# Side-chain changes in a minibinder against a bacterial Fido domain protein

Target, a bacterial Fido domain-containing protein: MSPRFLSLAEVLEFHEDLLRSFGGKPGIRDLALLESAVVMPQSGSGQEYFHEFPFGMAAAYAYHIAQNHAFVDGNKRTALATALVFLEINGHPVLGGEAELEAATRRVASGKLDKDGFASILEKTYKLCKGGT

Starting binder, 80 residues: MLIIEKVIEKVDDGDLNLEELEKYMIYLAVFYKVLKIFTKDPEELKEIEKEYEKDEKKLKKIRKKLKKKEKKKKKKKKKK

Predicted complex (target, then binder):
Amino acid sequence: MSPRFLSLAEVLEFHEDLLRSFGGKPGIRDLALLESAVVMPQSGSGQEYFHEFPFGMAAAYAYHIAQNHAFVDGNKRTALATALVFLEINGHPVLGGEAELEAATRRVASGKLDKDGFASILEKTYKLCKGGT
Amino acid sequence: MLIIEKVIEKVDDGDLNLEELEKYMIYLAVFYKVLKIFTKDPEELKEIEKEYEKDEKKLKKIRKKLKKKEKKKKKKKKKK
Repeated sequence: MSPRFLSLAEVLEFHEDLLRSFGGKPGIRDLALLESAVVMPQSGSGQEYFHEFPFGMAAAYAYHIAQNHAFVDGNKRTALATALVFLEINGHPVLGGEAELEAATRRVASGKLDKDGFASILEKTYKLCKGGT
Repeated sequence: MLIIEKVIEKVDDGDLNLEELEKYMIYLAVFYKVLKIFTKDPEELKEIEKEYEKDEKKLKKIRKKLKKKEKKKKKKKKKK
């Protein structure tokens, strides 16, 4: 089963809806950086992905959206939304851990948590919040 | 909400299948989860949950309609 990846159009939809709810200036600061962030999770060599499915790939979405400042506003929220949607469409819904996810997202955006660290937090939160399975 | 607007538009155009709807239901759930993650006011959190329930009910009604359409298509194929 191949991973189901998100398109640029889908990420833009998340961003627009989040801005409508939270406010902020619309716009893409750097389209090339946004495009790079969206394709990074599926990057690889030959038939091997660089990022581990699913949490490494989810973290790659979040890390590159938040770190690249690809949008004028809403980078943190869009980064987290994109990672969580990726996980859920690939059968790994994160059902809780709100405080941990907020803190991890802020740390990625401020350069205090790397991609592997975010992947570990996503995986840990997923496992702790699975609820009885 | 763009997610709800898009679903309604696709239903009106006859362009929505069950697989697409399930994907939009995932998008809706994650959107409201992220909204709650970045909201601290308990009264706002209650309103967010109320809005999610309303939007989720809309999509569940559409899902029921699409499931009925797929059952009718299967009955027609078996008759042939």

The binder's second helix lay across a largely hydrophobic target surface that included Phe14, Leu18, Phe22, Leu80, Ala81, Leu84 and Val85, bordered by glutamates. Its first helix met target Glu13, Glu16, Asp17 and Arg20. All structures and outcomes here were computed, and none was tested experimentally. Each variant was built from, and compared with, the best design so far, called the incumbent.

## Variant 1: Y27R

Binder Tyr27, in the second helix, hydrogen-bonded to target Glu10 and lay against Phe14 and Val85. The change was predicted to strengthen binding, and the variant became the incumbent. Arg27 kept both hydrophobic contacts and formed a salt bridge with target Glu13. Its long, positively tipped side chain probably suited this border between nonpolar and acidic surface.

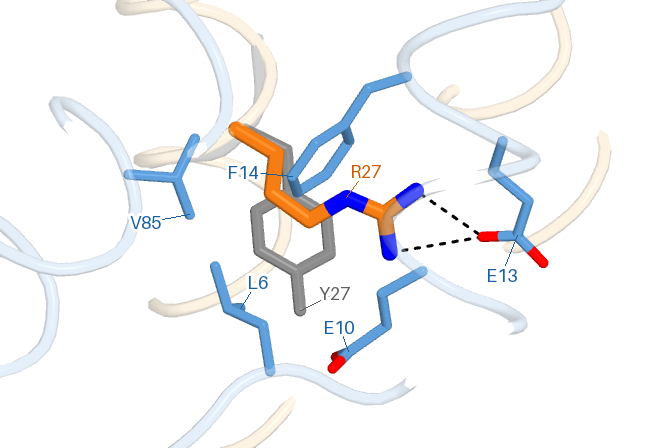
Y27R near target Glu10, Glu13 and Phe14, with the old side chain gray, the new one orange and target residues blue. These views use one predicted model apiece and draw its polar contacts as dashes; only those that persist from model to model count as bonds in the text.

## Variant 2: V30L and L35V

Binder Val30 sat against target Ala81, Leu84 and Val85, and binder Leu35 against Ser21 and Phe22. The pair was computed to be strongly unfavorable and was dropped. Leu30 traded target Ala81 for Glu88, Val35 only grazed Leu18 and Ser21, and binder Lys23 lost its salt bridge to target Glu10. A poorer fit at 30, a shorter reach at 35, or both may have been responsible.

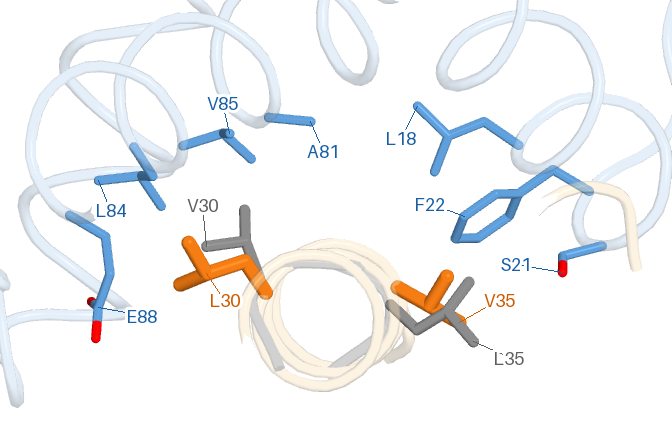
V30L and L35V with target Ser21, Phe22, Ala81 and Leu84.

## Variant 3: E5W and I26K

Binder Glu5, in the first helix, paired with target Arg20, while binder Ile26 rested on Glu88 and Ile89. The calculation disfavored this variant, so the incumbent stood. Trp5 found no stable partner. Lys26 formed a salt bridge with target Glu88 but left Ile89, as did binder Lys23, which also lost target Glu10. The new charge pair apparently did not repay the losses.

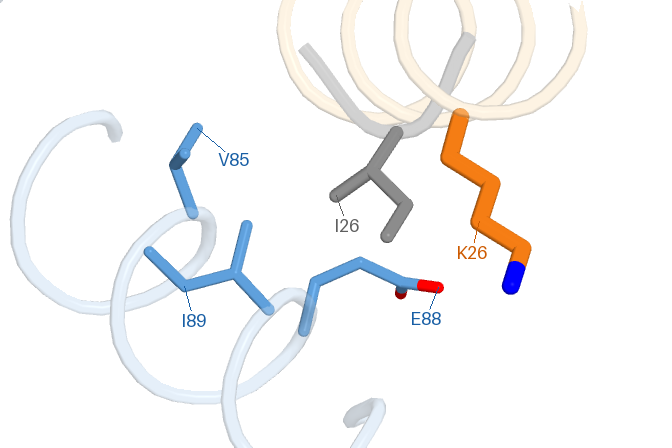
I26K beside target Val85, Glu88 and Ile89.

## Variant 4: F38S

Binder Phe38, further along the second helix, nestled among target Phe22, Arg77, Leu80, Glu102 and Thr105. Serine here was predicted to weaken binding sharply and was rejected. Ser38 reached only target Phe22, and binder Lys33 lost its contacts with target Leu84, Gly96 and Glu98. The small polar side chain presumably left empty a pocket that the ring had filled.

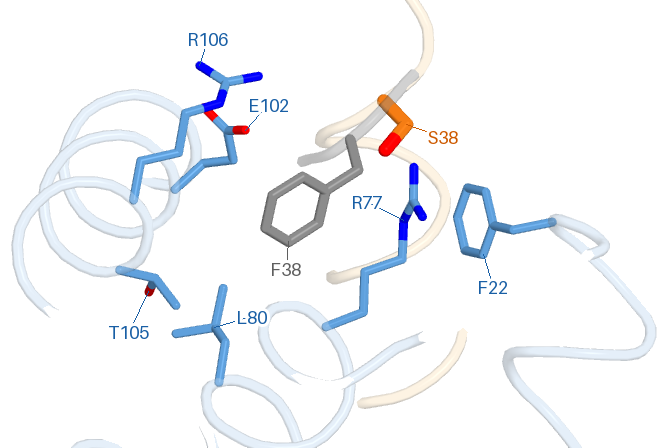
F38S among target Phe22, Arg77, Leu80, Glu102 and Thr105.

## Variant 5: V30E and I37S

Binder Val30 covered target Ala81, Leu84 and Val85, and binder Ile37 touched Leu80, Glu98, Leu101 and Glu102. Together the changes were expected to hurt badly, and neither was kept. The binder could not be placed reliably, so its new contacts were unknown. Putting a charge and a small hydroxyl against hydrophobic surface was a plausible cause.

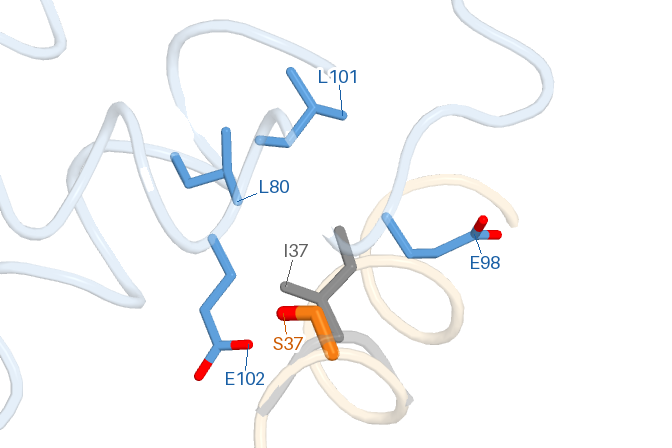
I37S, laid onto the incumbent's pose, with target Leu80, Glu98, Leu101 and Glu102.

## Variant 6: M1P and K23R

Binder Met1, at the chain's tip, touched target Asp17. Binder Lys23, in the second helix, paired with target Glu10, touched Ile89 and lay near the like charge of Arg4. The calculation favored the variant, which became the incumbent.

Pro1 only brushed target Asp17. Arg23 retained target Glu10 and Ile89 and added a hydrogen bond to the Phe5 backbone. Salt bridges also appeared from binder Glu19 to target Arg4 and from binder Arg27 to target Glu10. Arginine's broad hydrogen-bonding head may have organized this network, although neither change was tried alone.

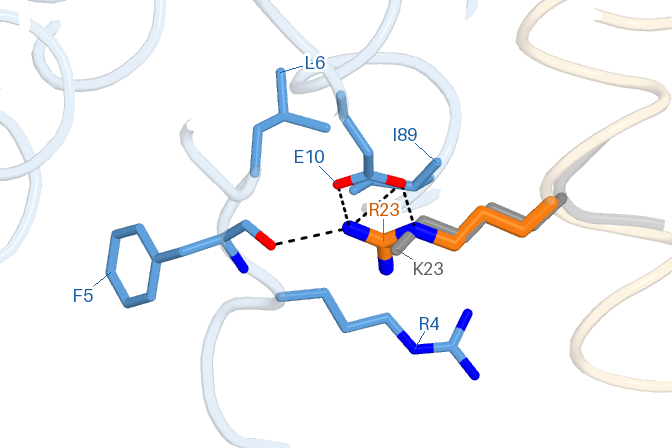
K23R with target Arg4, Phe5, Glu10 and Ile89.

## Variant 7: Y24K and I26V

Binder Tyr24 had no lasting target contact, and binder Ile26 lay on target Glu88 and Ile89. Binding was predicted to weaken, and the pair was discarded. Lys24 also had no partner, while Val26 kept the same neighbors. Binder Lys40 gained a salt bridge to target Glu102, and binder Lys6 lost one to Glu13. These contacts did not clearly explain the result.

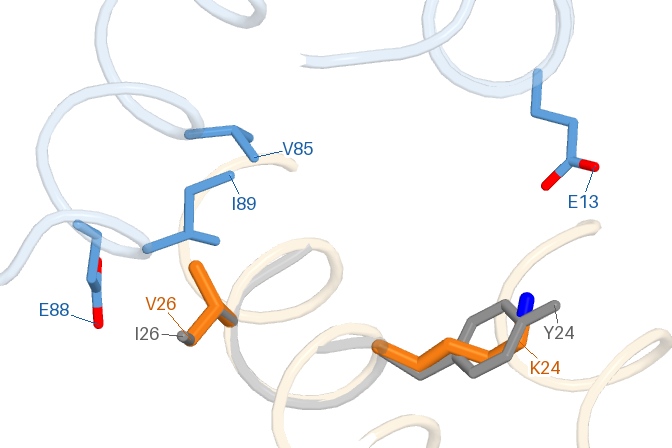
I26V and Y24K with target Glu13, Val85, Glu88 and Ile89.

## Variant 8: F31L

Binder Phe31, in the second helix, leaned on target Asp17 and Leu18. Leucine was computed to be about neutral, leaving the incumbent in place. Leu31 touched the same residues, suggesting that this spot did not need an aromatic ring.

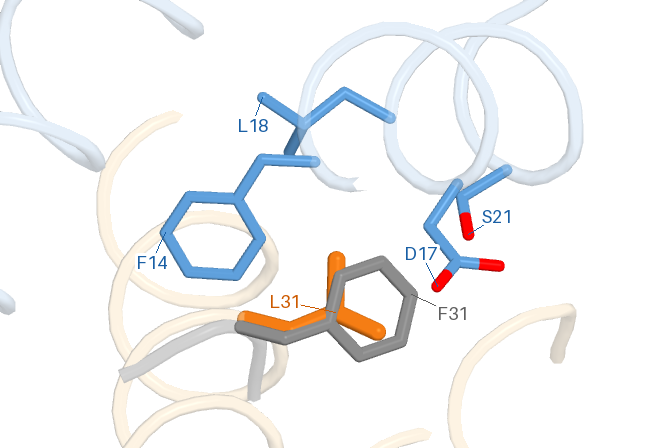
F31L near target Phe14, Asp17, Leu18 and Ser21.

## Variant 9: I3E and R27E

Binder Ile3 made a backbone hydrogen bond to target Asp17. Binder Arg27 bridged to target Glu10 and Glu13 and touched Phe14. This combination was computed to be unfavorable and was not retained. Glu3 had no consistent contact, and the first helix loosened its hold on target Glu16, Asp17 and Arg20. Glu27 still touched target Phe14 but faced the negative charges of Glu10 and Glu13, so repulsion likely contributed.

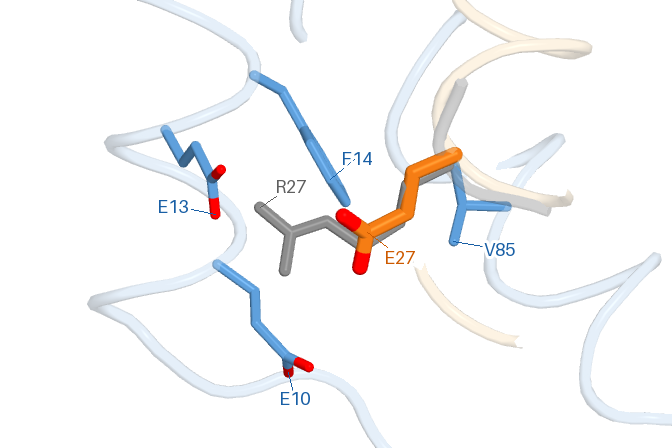
R27E beside target Glu10, Glu13 and Phe14.

## Variant 10: V30I and F31Y

Binder Val30 met target Ala81, Leu84 and Val85, and binder Phe31 met Asp17 and Leu18. The calculation showed no clear preference, and the incumbent stayed. Both replacements preserved those contacts, and Tyr31 added a hydrogen bond to target Ser21 without evident benefit. Isoleucine shares valine's branch next to the backbone, which may explain why it kept target Ala81 where Leu30 had not.

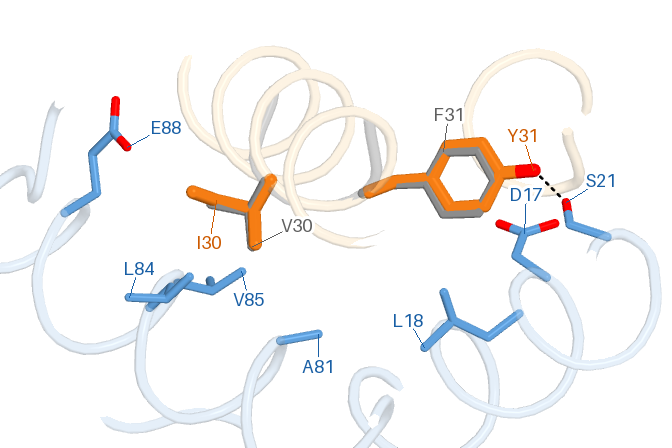
V30I and F31Y with target Asp17, Leu18, Ser21, Ala81 and Val85.

## Variant 11: I3N

Binder Ile3 hydrogen-bonded to target Asp17 through its backbone. Asparagine was expected neither to help nor to hurt, and was not adopted. Asn3 lost that bond, and the salt bridges from binder Glu5 and Lys6 disappeared, while binder Arg27 gained one to target Asp17. The first helix's polar contacts therefore seemed replaceable, pointing tentatively to R27E as the trouble in variant 9.

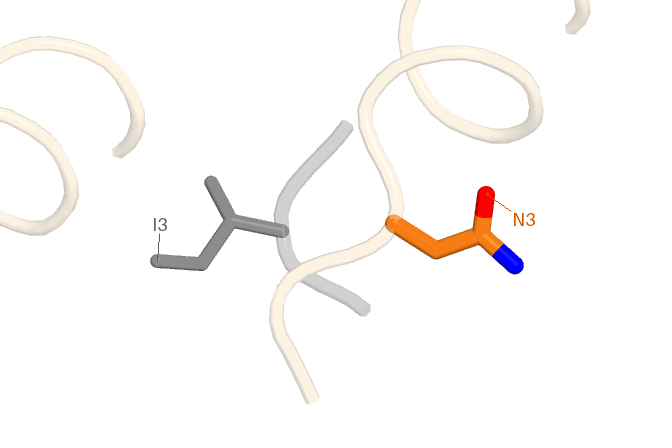
I3N, with the incumbent laid onto the new pose and no target residue close enough to draw.

## Variant 12: L2K and E5Y

Binder Leu2 lay against target Glu13, Glu16 and Asp17, and binder Glu5 paired with Arg20. Predicted binding was essentially unchanged, so the incumbent remained. Lys2 kept the backbone hydrogen bond to target Asp17 and bridged to Glu16, but approached the positive Arg20. Tyr5 made no lasting contact. Gains and losses may have canceled, or this edge may have mattered little.

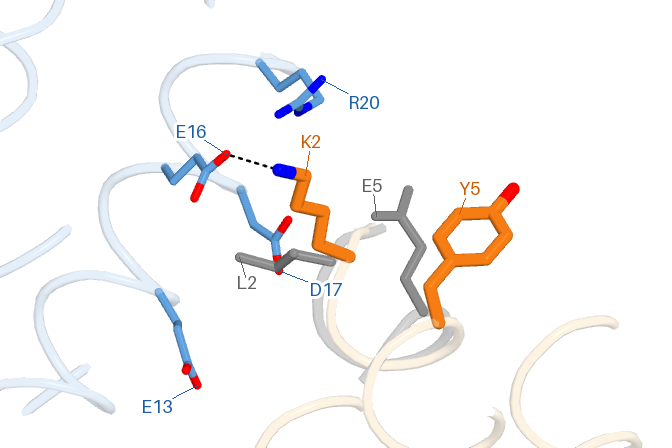
L2K and E5Y with target Glu13, Glu16, Asp17 and Arg20.

## Variant 13: R23L and F38E

Binder Arg23 engaged target Glu10, Ile89 and the Phe5 backbone, while binder Phe38 filled the pocket between target Phe22 and Thr105. The calculation heavily disfavored the pair, which was abandoned. The binder adopted a different pose, with Leu23 on target Glu98, Ala99 and Glu102, and Glu38 just reaching Ile89. Losing contacts at both ends of the binding face probably undid the original arrangement.

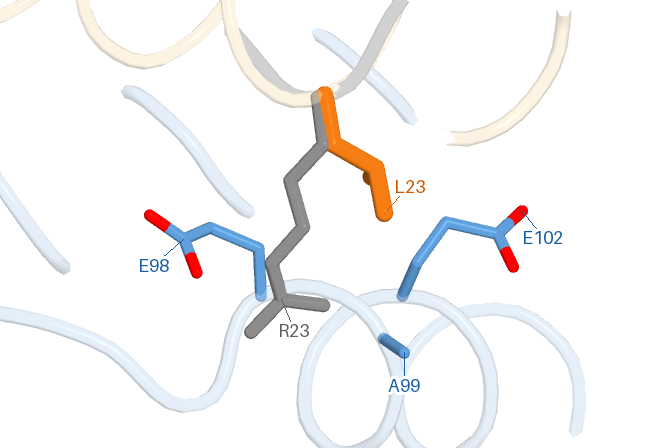
R23L, with the incumbent laid onto the new pose, near target Glu98, Ala99 and Glu102.

## Variant 14: I4V

Binder Ile4, in the first helix, had no persistent target contact. The change was computed to make little difference and was not kept. Val4 had no partner either, as might be expected for a conservative swap off the interface, though binder Val34 lost touch with target Leu18.

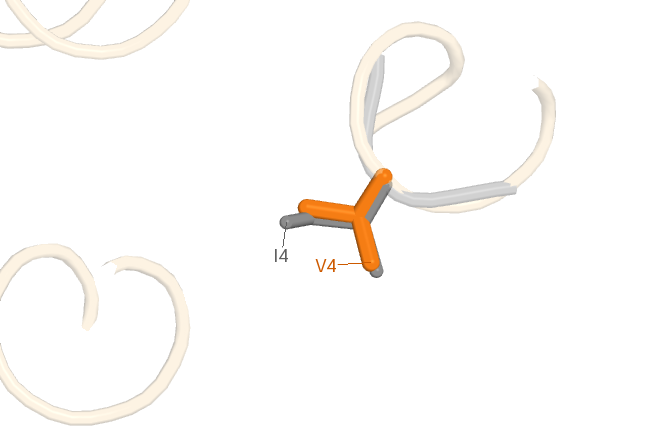
I4V, with no target residue close enough to draw.

## Variant 15: E5Q and L35F

Binder Glu5 formed a salt bridge with target Arg20, and binder Leu35 covered Ser21 and Phe22. The changes were expected to hurt, and the incumbent held. Gln5 lost its partner, Phe35 kept leucine's neighbors, and binder Arg23 lost its hydrogen bond to the target Phe5 backbone. Since variants 11 and 12 had tolerated losing the Glu5 bridge, the bulkier ring was the likelier, though unproven, cause.

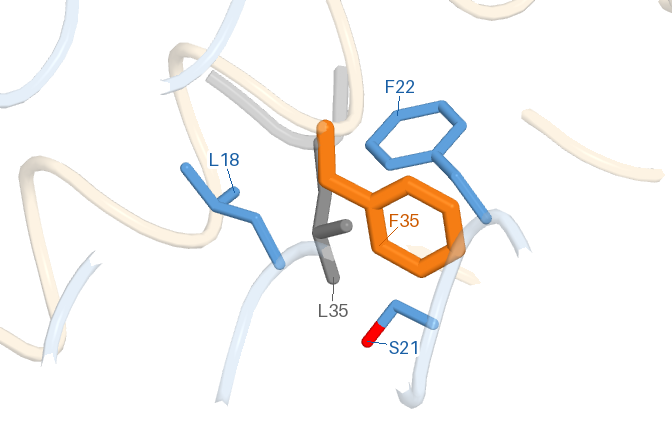
L35F against target Leu18, Ser21 and Phe22.

## Variant 16: L2V

Binder Leu2 touched target Glu13 and Glu16 and made a backbone hydrogen bond to Asp17. Valine was neither favored nor disfavored by the calculation, so leucine stayed. Val2 preserved all these contacts, suggesting that side-chain length mattered little here.

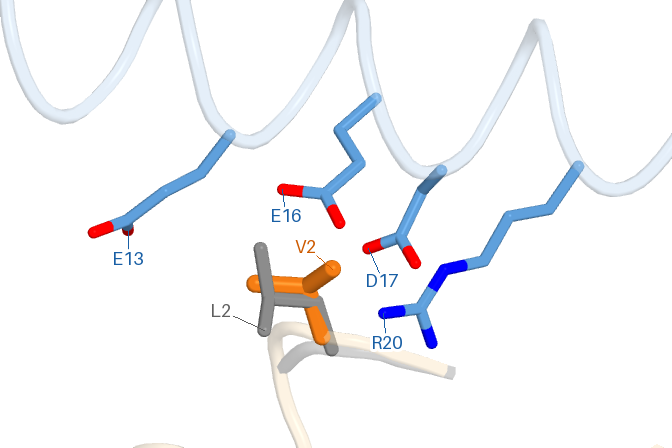
L2V near target Glu13, Glu16, Asp17 and Arg20.

## Variant 17: R23N and F38I

Binder Arg23 contacted target Phe5, Glu10 and Ile89, and binder Phe38 contacted Phe22, Arg77, Leu80, Glu102 and Thr105. The variant was predicted to weaken binding greatly and was set aside. Asn23 merely skimmed target Arg4, which lost its salt bridge with binder Glu19. Ile38 retained only target Phe22 and Arg77. Both replacements seemed too short for their sites, but their effects could not be separated.

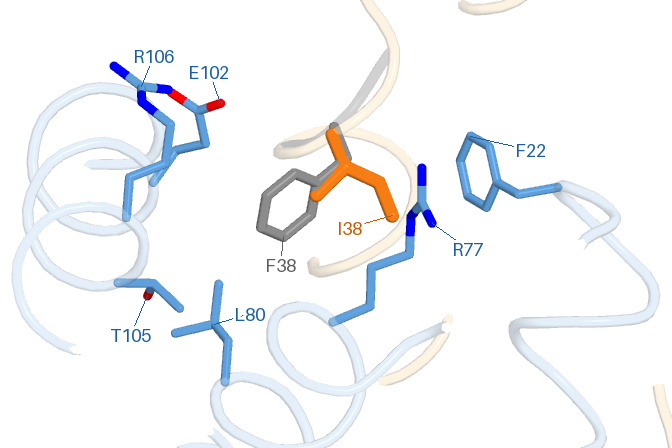
F38I among target Phe22, Arg77, Leu80, Glu102 and Thr105.

## Variant 18: R27F

Binder Arg27 paired with target Glu10 and Glu13 and rested on Phe14. Phenylalanine left predicted binding about the same, and arginine was retained. Phe27 lay against target Leu6, Glu10, Phe14 and Val85, while binder Val30 and Phe31 also reached target Phe14. Added hydrophobic contact apparently compensated for the salt bridges. Why tyrosine had fared less well than arginine when phenylalanine did not was unclear.

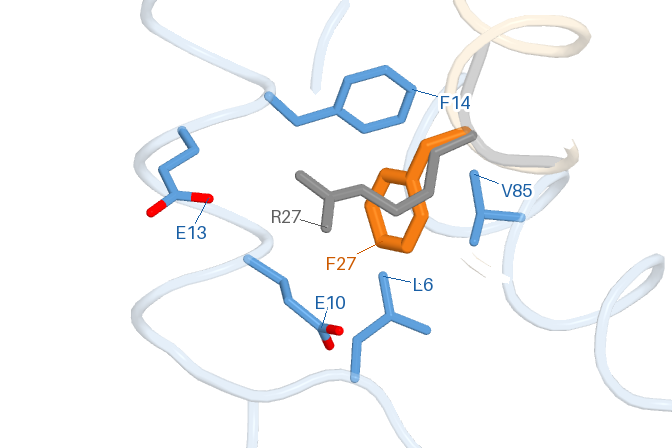
R27F with target Leu6, Glu10, Glu13, Phe14 and Val85.

## The resulting design

The best design was variant 6, carrying M1P, K23R and Y27R. It was predicted to bind more strongly than the starting binder, with a confidently modelled interface.

Final binder: PLIIEKVIEKVDDGDLNLEELERYMIRLAVFYKVLKIFTKDPEELKEIEKEYEKDEKKLKKIRKKLKKKEKKKKKKKKKK

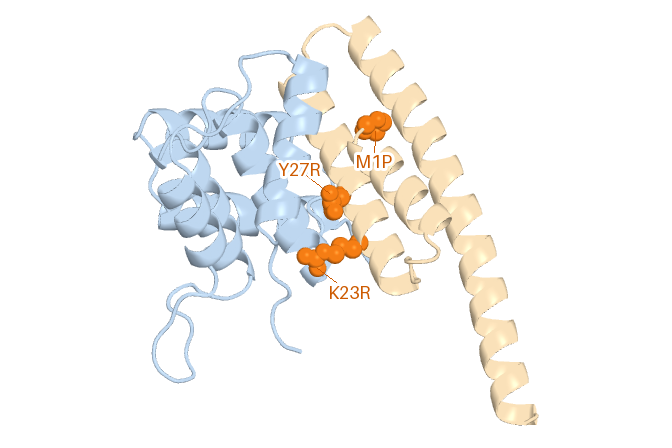
The final complex, with the target pale blue, the binder pale orange and side chains that differ from the start as orange spheres.

## What this target wants from a binder

The predictions favored an interface carried by the binder's second helix. The clearest requirement was a large hydrophobic side chain at 38, where phenylalanine filled the pocket of target Phe22, Arg77, Leu80, Glu102 and Thr105. Paired changes, which gave less certain evidence, supported valine or isoleucine at 30, leucine at 35 and isoleucine at 26 and 37. Position 31 accepted phenylalanine, leucine or tyrosine. Binder Lys33 and Val34 also lay in the interface but were never varied.

Near target Glu10 and Glu13, the calculations favored arginine at binder position 23, introduced alongside Pro1, and either arginine or phenylalanine at 27. Positions 2 to 5 tolerated several substitutions.

The predictions argued against shrinking position 38, placing polar or charged residues at 30 and 37, shortening 23, and putting a negative charge at 27. An added salt bridge or hydrogen bond did not reliably help, and the largest predicted losses all involved changes to the second helix's hydrophobic face.